Mutating an antibody Fv against a Calx-beta domain-containing protein

The target is a Calx-beta domain-containing protein from Candidatus Rokubacteria bacterium.

Target sequence: MNDDVAGNVRFSNASYAVRVSAGTATITVTRSGGSAGGVTVSYATSDGTAVASVDYGATSGTLAFGPGVNSKTFTIPLLNNGGGNRTVTLTLSNPGGGAVLGSPSVAVLTIQPN

Starting Fv, numbered sequentially along each chain: VH: EVQLVESGGGLVQPGKSLKLSCEASGFTFSESPMHWVRQAPGRGLESVAYISAYGNVTKYADAVKGRFTVSRDNAKNLLFLQMNILKSEDTAMYYCARIKAPKDYWGQGTMVTVSS VL: DIQMTQSPSSLPASLGDRVTINCQASQDIGIHLNWYQQKPGKAPKLLIYYANNLADGVPSRFSGSGSGRDSSFTISSLESEDIGSYYCQQGASSPKTFGPGTKLEIK

Predicted starting complex, target first:
């Protein structure tokens, strides 16, 4: 790994799927192309076909990666109200500590029934 | 190219009803929550209504609750606003919008004037 | 509904000035704060999303900061095309609500 650069920060996948019975969805954010220094990135959920407070808990925050740390997660609460598949848009923004956004910086979570 | 085109505005007397329409193209309308936003002449922006992508959840500004109803026809890419018991303070330009970071879509608006 | 306030309501300024507009929410909205510019007769234009991210095509002289209940918007060096009205907007809950606006004028 190149120890001289902070790297990029991105979602581990462009899409995620979880059954509503899991109670939460775990989303992995990865740092690559460098690991120098501490970096941060902000994350937020927004409605696709799922509706906050009905299908999921609206979630936002900041992940902090220490030097050499290349993986962090956050969780999204799921609300079981019945219904079919529905989607939540996930967005990374505001990279800090010299990091830049990688691809994908926008991802989709599908909440599946059961 | 994304387009949102509002129609149905006009001059109407207080206490009467009016139905606005918005035709969407250039994006997947059926997967997008939608908004109506209004602006009285010389005044600021005011959110009026929200409707979820499937149409199963609606939310309204306090000033219009019980009088306005938002609806959608996903097969035809249409958004509607039924406005009942209109008041002079409902006079405004009405915008159809998809408000979602990082990019919004806004129509050009349709003017509603409520005057005796 | 989340109420938004904004100050100042009117802002005369000279070309090249640093301009700051403040926004407060009635409750914690995290980073769900956006800034819009509106020219007369036009639909609003998104400038800043999630508190401090520039929308595509927005000049780097525009910036935003803050989280929670307090946020601000800054133009680092005012240009003549920046005349218009500016609105903050919360996206944390629906209906999404706007501040009352700031009318920016070049003197």
């Amino acid at each position: 790994m190149n120890d001289d650069v902070a790297g990029n920060v991105r979602f581990s996948n462009a899409s995620y799927a979880v059954r509503v019975s899991a109670g939460t969805a775990t989303i992995t954010v990865t740092r690559s192309g460098g690991s120098a220094g501490g970096v941060t990135v902000s994350y937020a959920t927004s409605d696709g076909t799922a509706v906050a407070s009905v299908d999921y808990g609206a979630t936002s925050g900041t992940l902090a990666f220490g030097p050499g740390v290349n993986s962090k997660t956050f969780t999204i609460p799921l609300l079981n109200n019945g219904g079919g598949n529905r989607t939540v848009t996930l967005t990374l923004s505001n990279p800090g500590g010299g990091a830049v956004l990688g691809s994908p910086s926008v991802a989709v979570l599908t909440i599946q029934p059961n | 190219e994304v387009q949102l085109v509002e129609s149905g505005g006009g001059l109407v007397q207080p206490g009467k009803s009016l139905k606005l329409s918005c035709e969407a193209s250039g994006f997947t309308f059926s997967e997008s929550p939608m908004h109506w936003v209004r602006q009285a002449p010389g005044r600021g922006l005011e959110s009026v209504a929200y409707i979820s992508a499937y149409g199963n959840v609606t939310k309204y500004a306090d000033a219009v609750k019980g009088r306005f109803t938002v609806s959608r026809d996903n097969a035809k890419n249409l958004l509607f606003l039924q406005m009942n018991i209109l008041k002079s303070e409902d006079t405004a330009m009405y915008y159809c919008a998809r408000i979602k970071a990082p990019k919004d879509y806004w129509g050009q608006g349709t003017m509603v004037t409520v005057s005796s | 509904d989340i109420q938004m306030t904004q100050s100042p309501s009117s802002l005369p300024a000279s070309l090249g000035d640093r301009v700051t507009i403040n926004c407060q929410a009635s409750q914690d909205i995290g980073i769900h704060l956006n800034w819009y510019q509106q020219k007369p007769g036009k639909a609003p234009k998104l400038l800043i999303y999630y508190a401090n991210n520039l929308a595509d095509g927005v000049p780097s002289r525009f910036s935003g900061s803050g989280s929670g209940r307090d946020s601000s918007f800054t133009i680092s060096s005012l240009e003549s095309e920046d005349i218009g009205s500016y609105y903050c907007q919360q996206g944390a809950s629906s209906p999404k609500t706007f501040g009352p606006g700031t009318k920016l004028e070049i003197k």

All structures and outcomes here are computed predictions, and none has been checked by experiment.

1. What do heavy-chain S52N and Y54Q do to the template, the best design so far? In CDR-H2, S52 grazes target V51, while Y54 packs against target T49 and hydrogen-bonds to the backbone of target N85. Result: The candidate ranks far worse, with no reliable pose. Losing the aromatic ring may cost packing, but the two mutations cannot be judged separately.

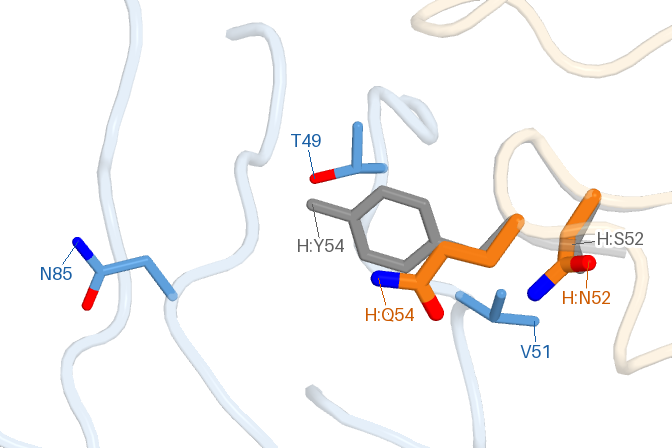
Heavy-chain S52N and Y54Q overlaid on the template's pose near target T49, V51 and N85, with old side chains gray, new ones orange and target residues blue. Only one of the repeated predictions is pictured each time, with dashes for its possible hydrogen bonds; some don't hold up in repeat predictions, and the text doesn't count them.

2. How does heavy-chain E31S fare with light-chain I31Y? E31, in CDR-H1, rests on target T49. I31, in CDR-L1, lightly touches target S42, Y43, A44, S60 and S93. Result: The predicted effect is strongly negative, and the binder's placement becomes uncertain. Tyrosine may be too bulky to sit so near these strands, though E31S could also contribute.

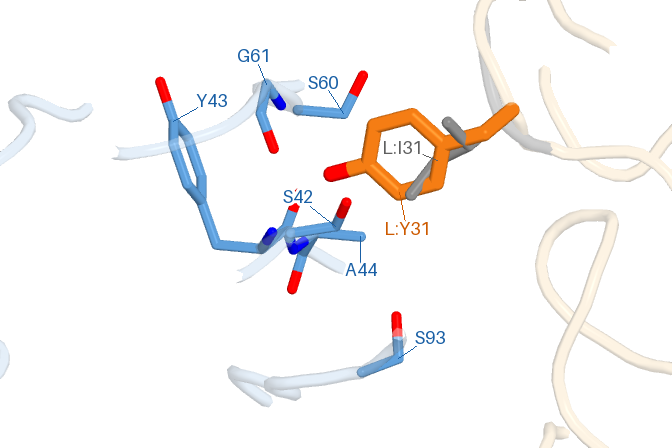
Light-chain I31Y overlaid on the template's pose near target S42, Y43, A44, S60 and S93.

3. What follows from heavy-chain N56D? This CDR-H2 asparagine has no steady contact with the target. Result: The candidate ranks better and becomes the template. D56 forms a salt bridge with target R86, and heavy-chain Y54 now packs on that arginine too, while heavy-chain E31 leaves target T49. Aspartate adds a complementary charge with almost no change in size, which likely explains the gain.

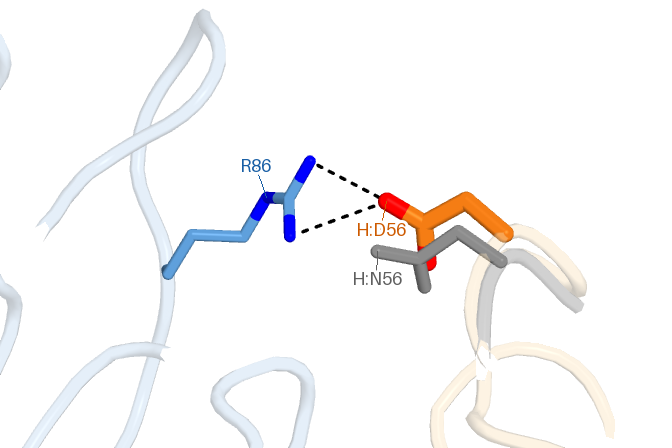
Heavy-chain N56D with target R86.

4. What happens with light-chain Y50V and N53D, both in CDR-L2? Y50 lies against target A44 and T91. N53 hydrogen-bonds to target S93 and the backbone of target N94, and also packs on N94. Result: This pair ranks far worse and yields no dependable pose. Valine probably cannot span the surface that the ring covers, and aspartate lacks the amide's hydrogen-bond donor. Either could be responsible.

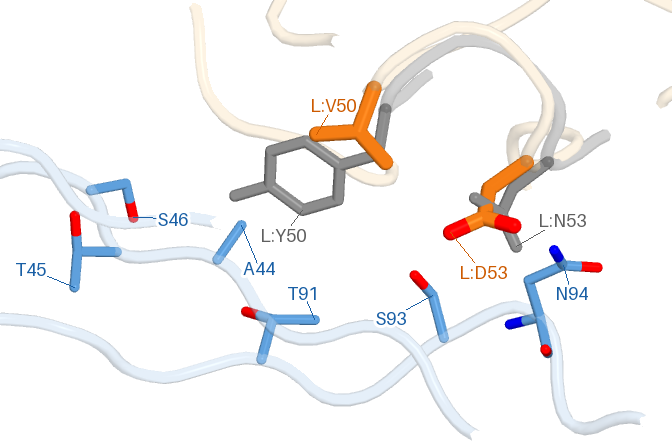
Light-chain Y50V and N53D overlaid on the template's pose near target A44, T91, S93 and N94.

5. Where do heavy-chain P33T and Y54K lead? P33, in CDR-H1, packs against target D47. Y54 contacts target T49, R86 and the N85 backbone. Result: The predicted effect is large and negative, with no trustworthy pose. Lysine removes the ring and would bring positive charge near target R86, a plausible cause, although P33T is not tested alone.

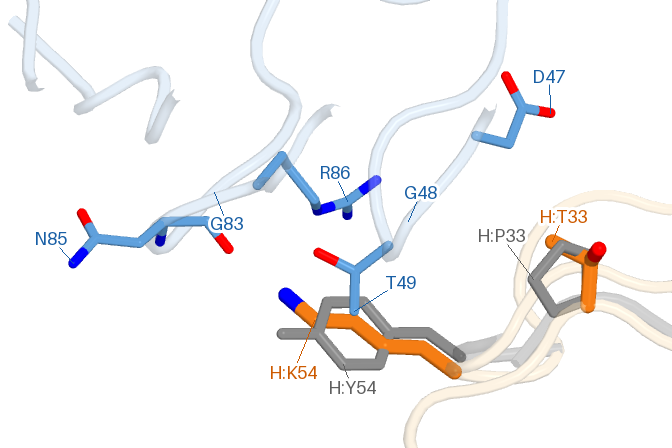
Heavy-chain P33T and Y54K overlaid on the template's pose near target D47, T49, N85 and R86.

6. How do heavy-chain Y54H and D56E compare with the template? Y54 packs on target T49 and R86 and bonds to the N85 backbone, while D56 pairs with R86. Result: The candidate ranks far worse. H54 keeps the packing and E56 keeps the salt bridge, but the hydrogen bond to N85 disappears. That modest change hardly explains the whole drop, so ring size or acid length may also matter.

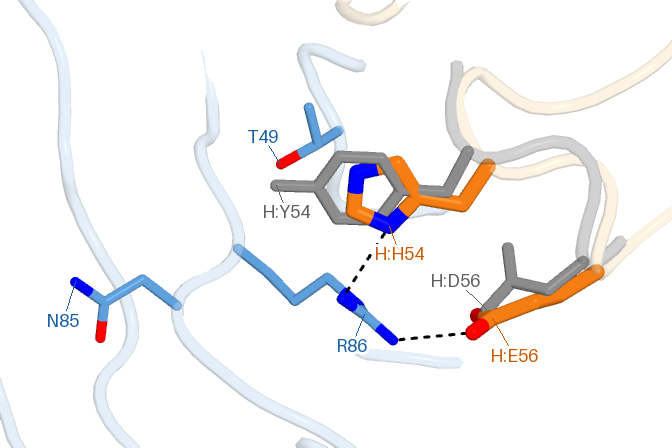
Heavy-chain Y54H and D56E with target T49, N85 and R86.

7. What is the effect of heavy-chain Y50G with K100R? Y50, in CDR-H2, hydrogen-bonds to target D47. K100, in CDR-H3, bonds to the backbone of target D47, and both bonds to and packs on target T89. Result: The predicted effect is negative. G50 makes no steady contact. R100 keeps the D47 backbone bond and packs on target S46 but loses T89. The missing ring, a poorer fit for arginine, or both may account for this.

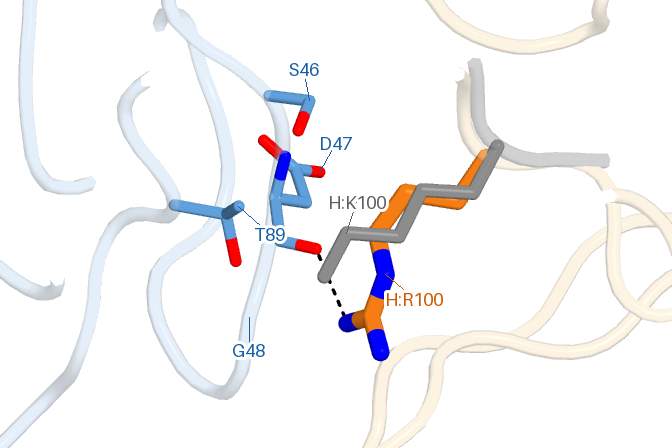
Heavy-chain K100R with target S46, D47 and T89.

8. What comes of light-chain N52R and A92K? N52, in CDR-L2, packs on target N94, and A92, in CDR-L3, only brushes target A58. Result: The pair ranks better, and both mutations enter the template. R52 still packs on N94, while K92 now packs on A58. Neither forms a salt bridge, so longer reach toward these target loops may be the benefit, though the credit cannot be divided.

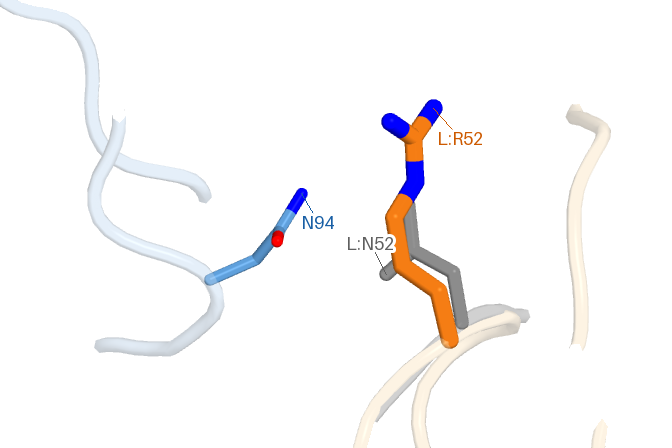
Light-chain N52R with target N94.

9. What do heavy-chain K100I and light-chain H32L change? K100 hydrogen-bonds to target T89 and the D47 backbone. H32, in CDR-L1, packs on target A44 and S60 and bonds to the T45 backbone. Result: The candidate ranks far worse. I100 merely skims S46 and D47, and L32 retains only S60. Light-chain I31 also loses its packing on A44 and S60, as does light-chain K92 on A58. These nonpolar side chains cannot replace the hydrogen bonds, which likely loosens the wider interface.

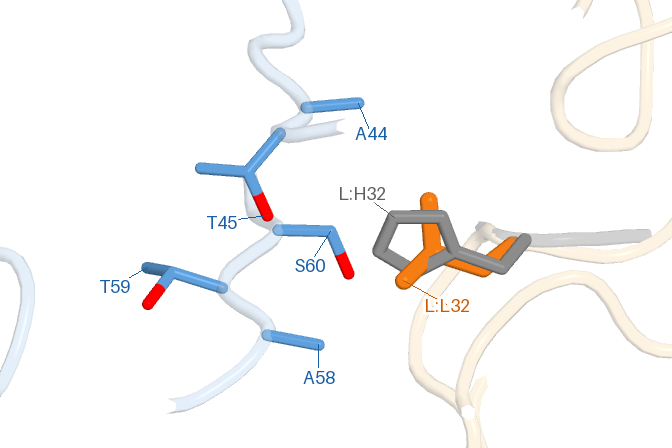
Light-chain H32L with target A44, T45 and S60.

10. How do light-chain I29V and R52T fare? I29, in CDR-L1, just reaches target S60, and R52 packs on target N94. Result: The predicted effect is neutral, and the template stays. V29 still grazes S60, while T52 only brushes N94. Both contacts therefore appear to contribute little.

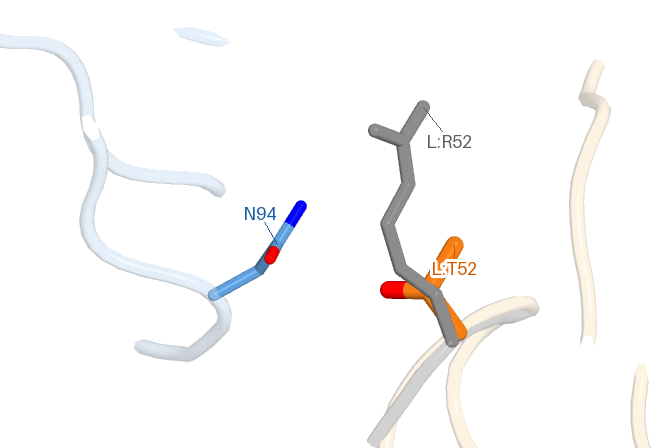
Light-chain R52T with target N94.

11. What happens with heavy-chain Y50F and A101P? Y50 hydrogen-bonds to target D47 and here also packs on target V51. A101, in CDR-H3, has no lasting target contact. Result: The predicted effect is positive, making this the new template. F50 gives up the hydrogen bond but stays against V51, suggesting that the ring matters more than the hydroxyl. P101 makes no steady contact but might stiffen its loop. The contacts alone do not explain the gain.

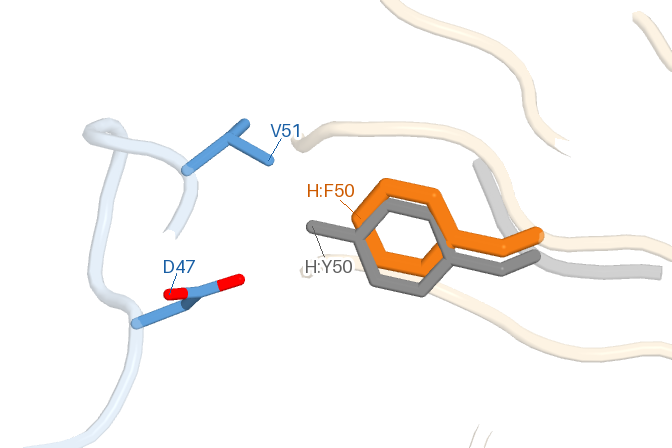
Heavy-chain Y50F with target D47 and V51.

12. What does light-chain R52Y do alone? R52 rests against target N94. Result: The candidate ranks about level with the template and is not kept. Y52 packs on N94 too, so this position seems not to need a positive charge.

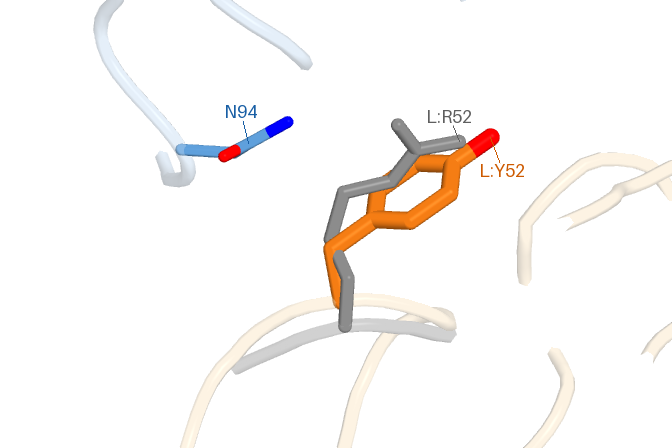
Light-chain R52Y with target N94.

13. What follows when heavy-chain K100I joins light-chain I31N? K100 packs on target S46 and T89 and bonds to T89 and the D47 backbone. I31 packs on target A44 and S60, and its own backbone bonds to S60. Result: The predicted effect is strongly negative. I100 scarcely touches S46 and D47, and N31 keeps only the backbone bond. Both candidates with K100I fall sharply, which casts suspicion on it, but each also gives up light-chain contacts.

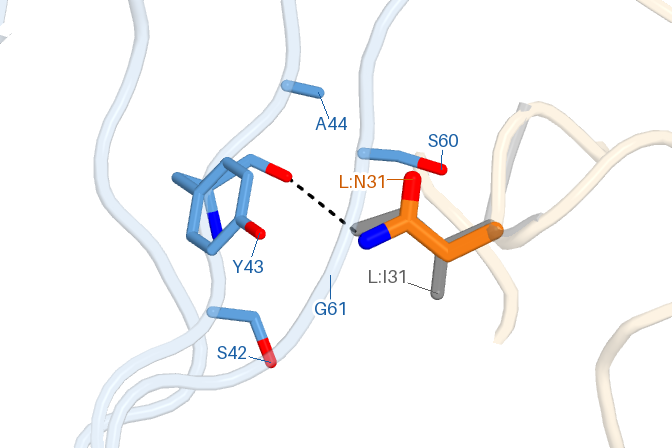
Light-chain I31N with target S42, A44 and S60.

14. How does heavy-chain P33A combine with light-chain R52Y? P33 now only grazes target D47 and G48, and R52 packs on target N94. Result: The ranking is essentially unchanged, as is the template. A33 brushes G48, and Y52 packs on N94. A small residue seems sufficient at heavy-chain position 33.

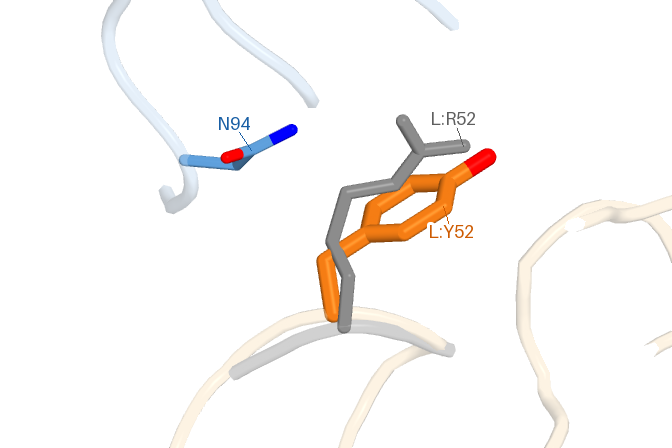
Light-chain R52Y with target N94.

15. What about light-chain R52Y with N53F? R52 lies on target N94, and N53 hydrogen-bonds to target S93 and the N94 backbone. Result: This candidate ranks far worse. Y52 holds its packing, while F53 rests on S93 without either hydrogen bond. Since R52Y alone is neutral, the drop points to N53F, probably because phenylalanine cannot satisfy these polar partners.

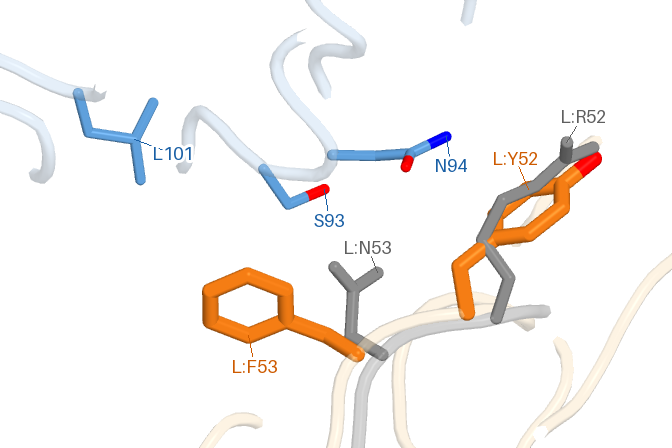
Light-chain R52Y and N53F with target S93 and N94.

16. What do heavy-chain P33R and D56Y produce? P33 lightly touches target D47 and G48, and D56 forms the salt bridge with target R86. Result: The predicted effect is sharply negative, and no convincing pose emerges. Tyrosine removes the charge pairing, and arginine may crowd a spot that accommodates proline or alanine. Their shares are unknown.

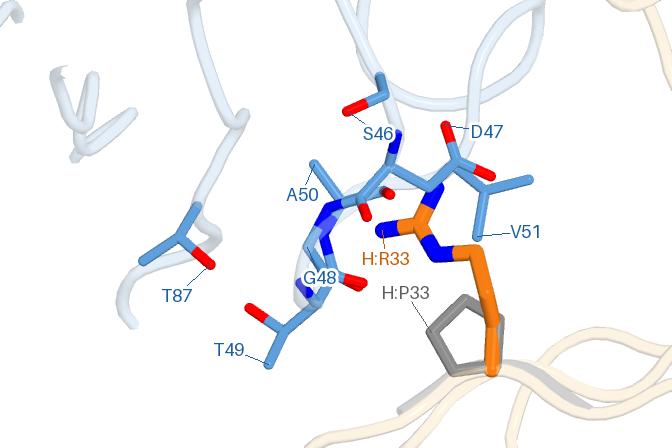
Heavy-chain P33R overlaid on the template's pose near target D47, G48, T49 and V51.

The best design is candidate 11, which carries heavy-chain Y50F, N56D and A101P with light-chain N52R and A92K. It ranks far better than the start, and its interface is predicted with confidence.

Final sequence: VH: EVQLVESGGGLVQPGKSLKLSCEASGFTFSESPMHWVRQAPGRGLESVAFISAYGDVTKYADAVKGRFTVSRDNAKNLLFLQMNILKSEDTAMYYCARIKPPKDYWGQGTMVTVSS VL: DIQMTQSPSSLPASLGDRVTINCQASQDIGIHLNWYQQKPGKAPKLLIYYARNLADGVPSRFSGSGSGRDSSFTISSLESEDIGSYYCQQGKSSPKTFGPGTKLEIK

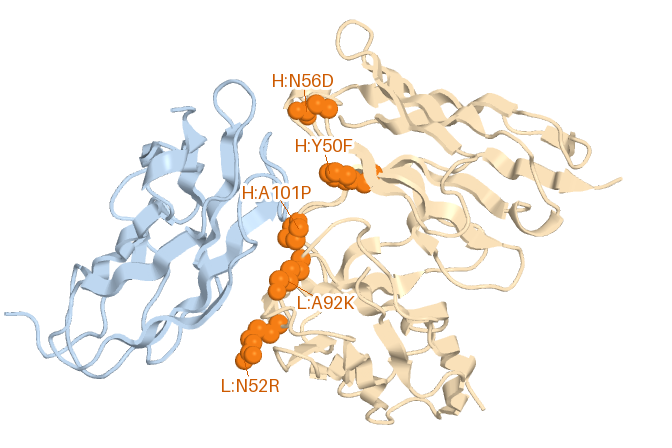
The whole final complex, with the target pale blue, the binder pale orange and side chains that differ from the start as orange spheres.

On the heavy chain, the predictions favor aspartate at position 56 facing target R86, the most clearly isolated gain. They also favor Y54 against target T49 and R86, a ring at position 50 against target V51, and K100 bonding to target T89 and the D47 backbone. A53 and V57 add packing on the target loop that holds T49, V51 and V54.

On the light chain, they favor the amide of N53 at target S93 and N94, Y50 over target A44 and T91, I31 and H32 at target S60, and K92 reaching target A58. Position 52 tolerates varied side chains.

The predictions argue against replacing heavy-chain K100 or light-chain N53 with nonpolar residues, shrinking the contacting aromatic rings, or adding bulk at heavy-chain 33 or light-chain 31. Apart from N53F, these cautions rest on paired mutations whose separate effects are unknown.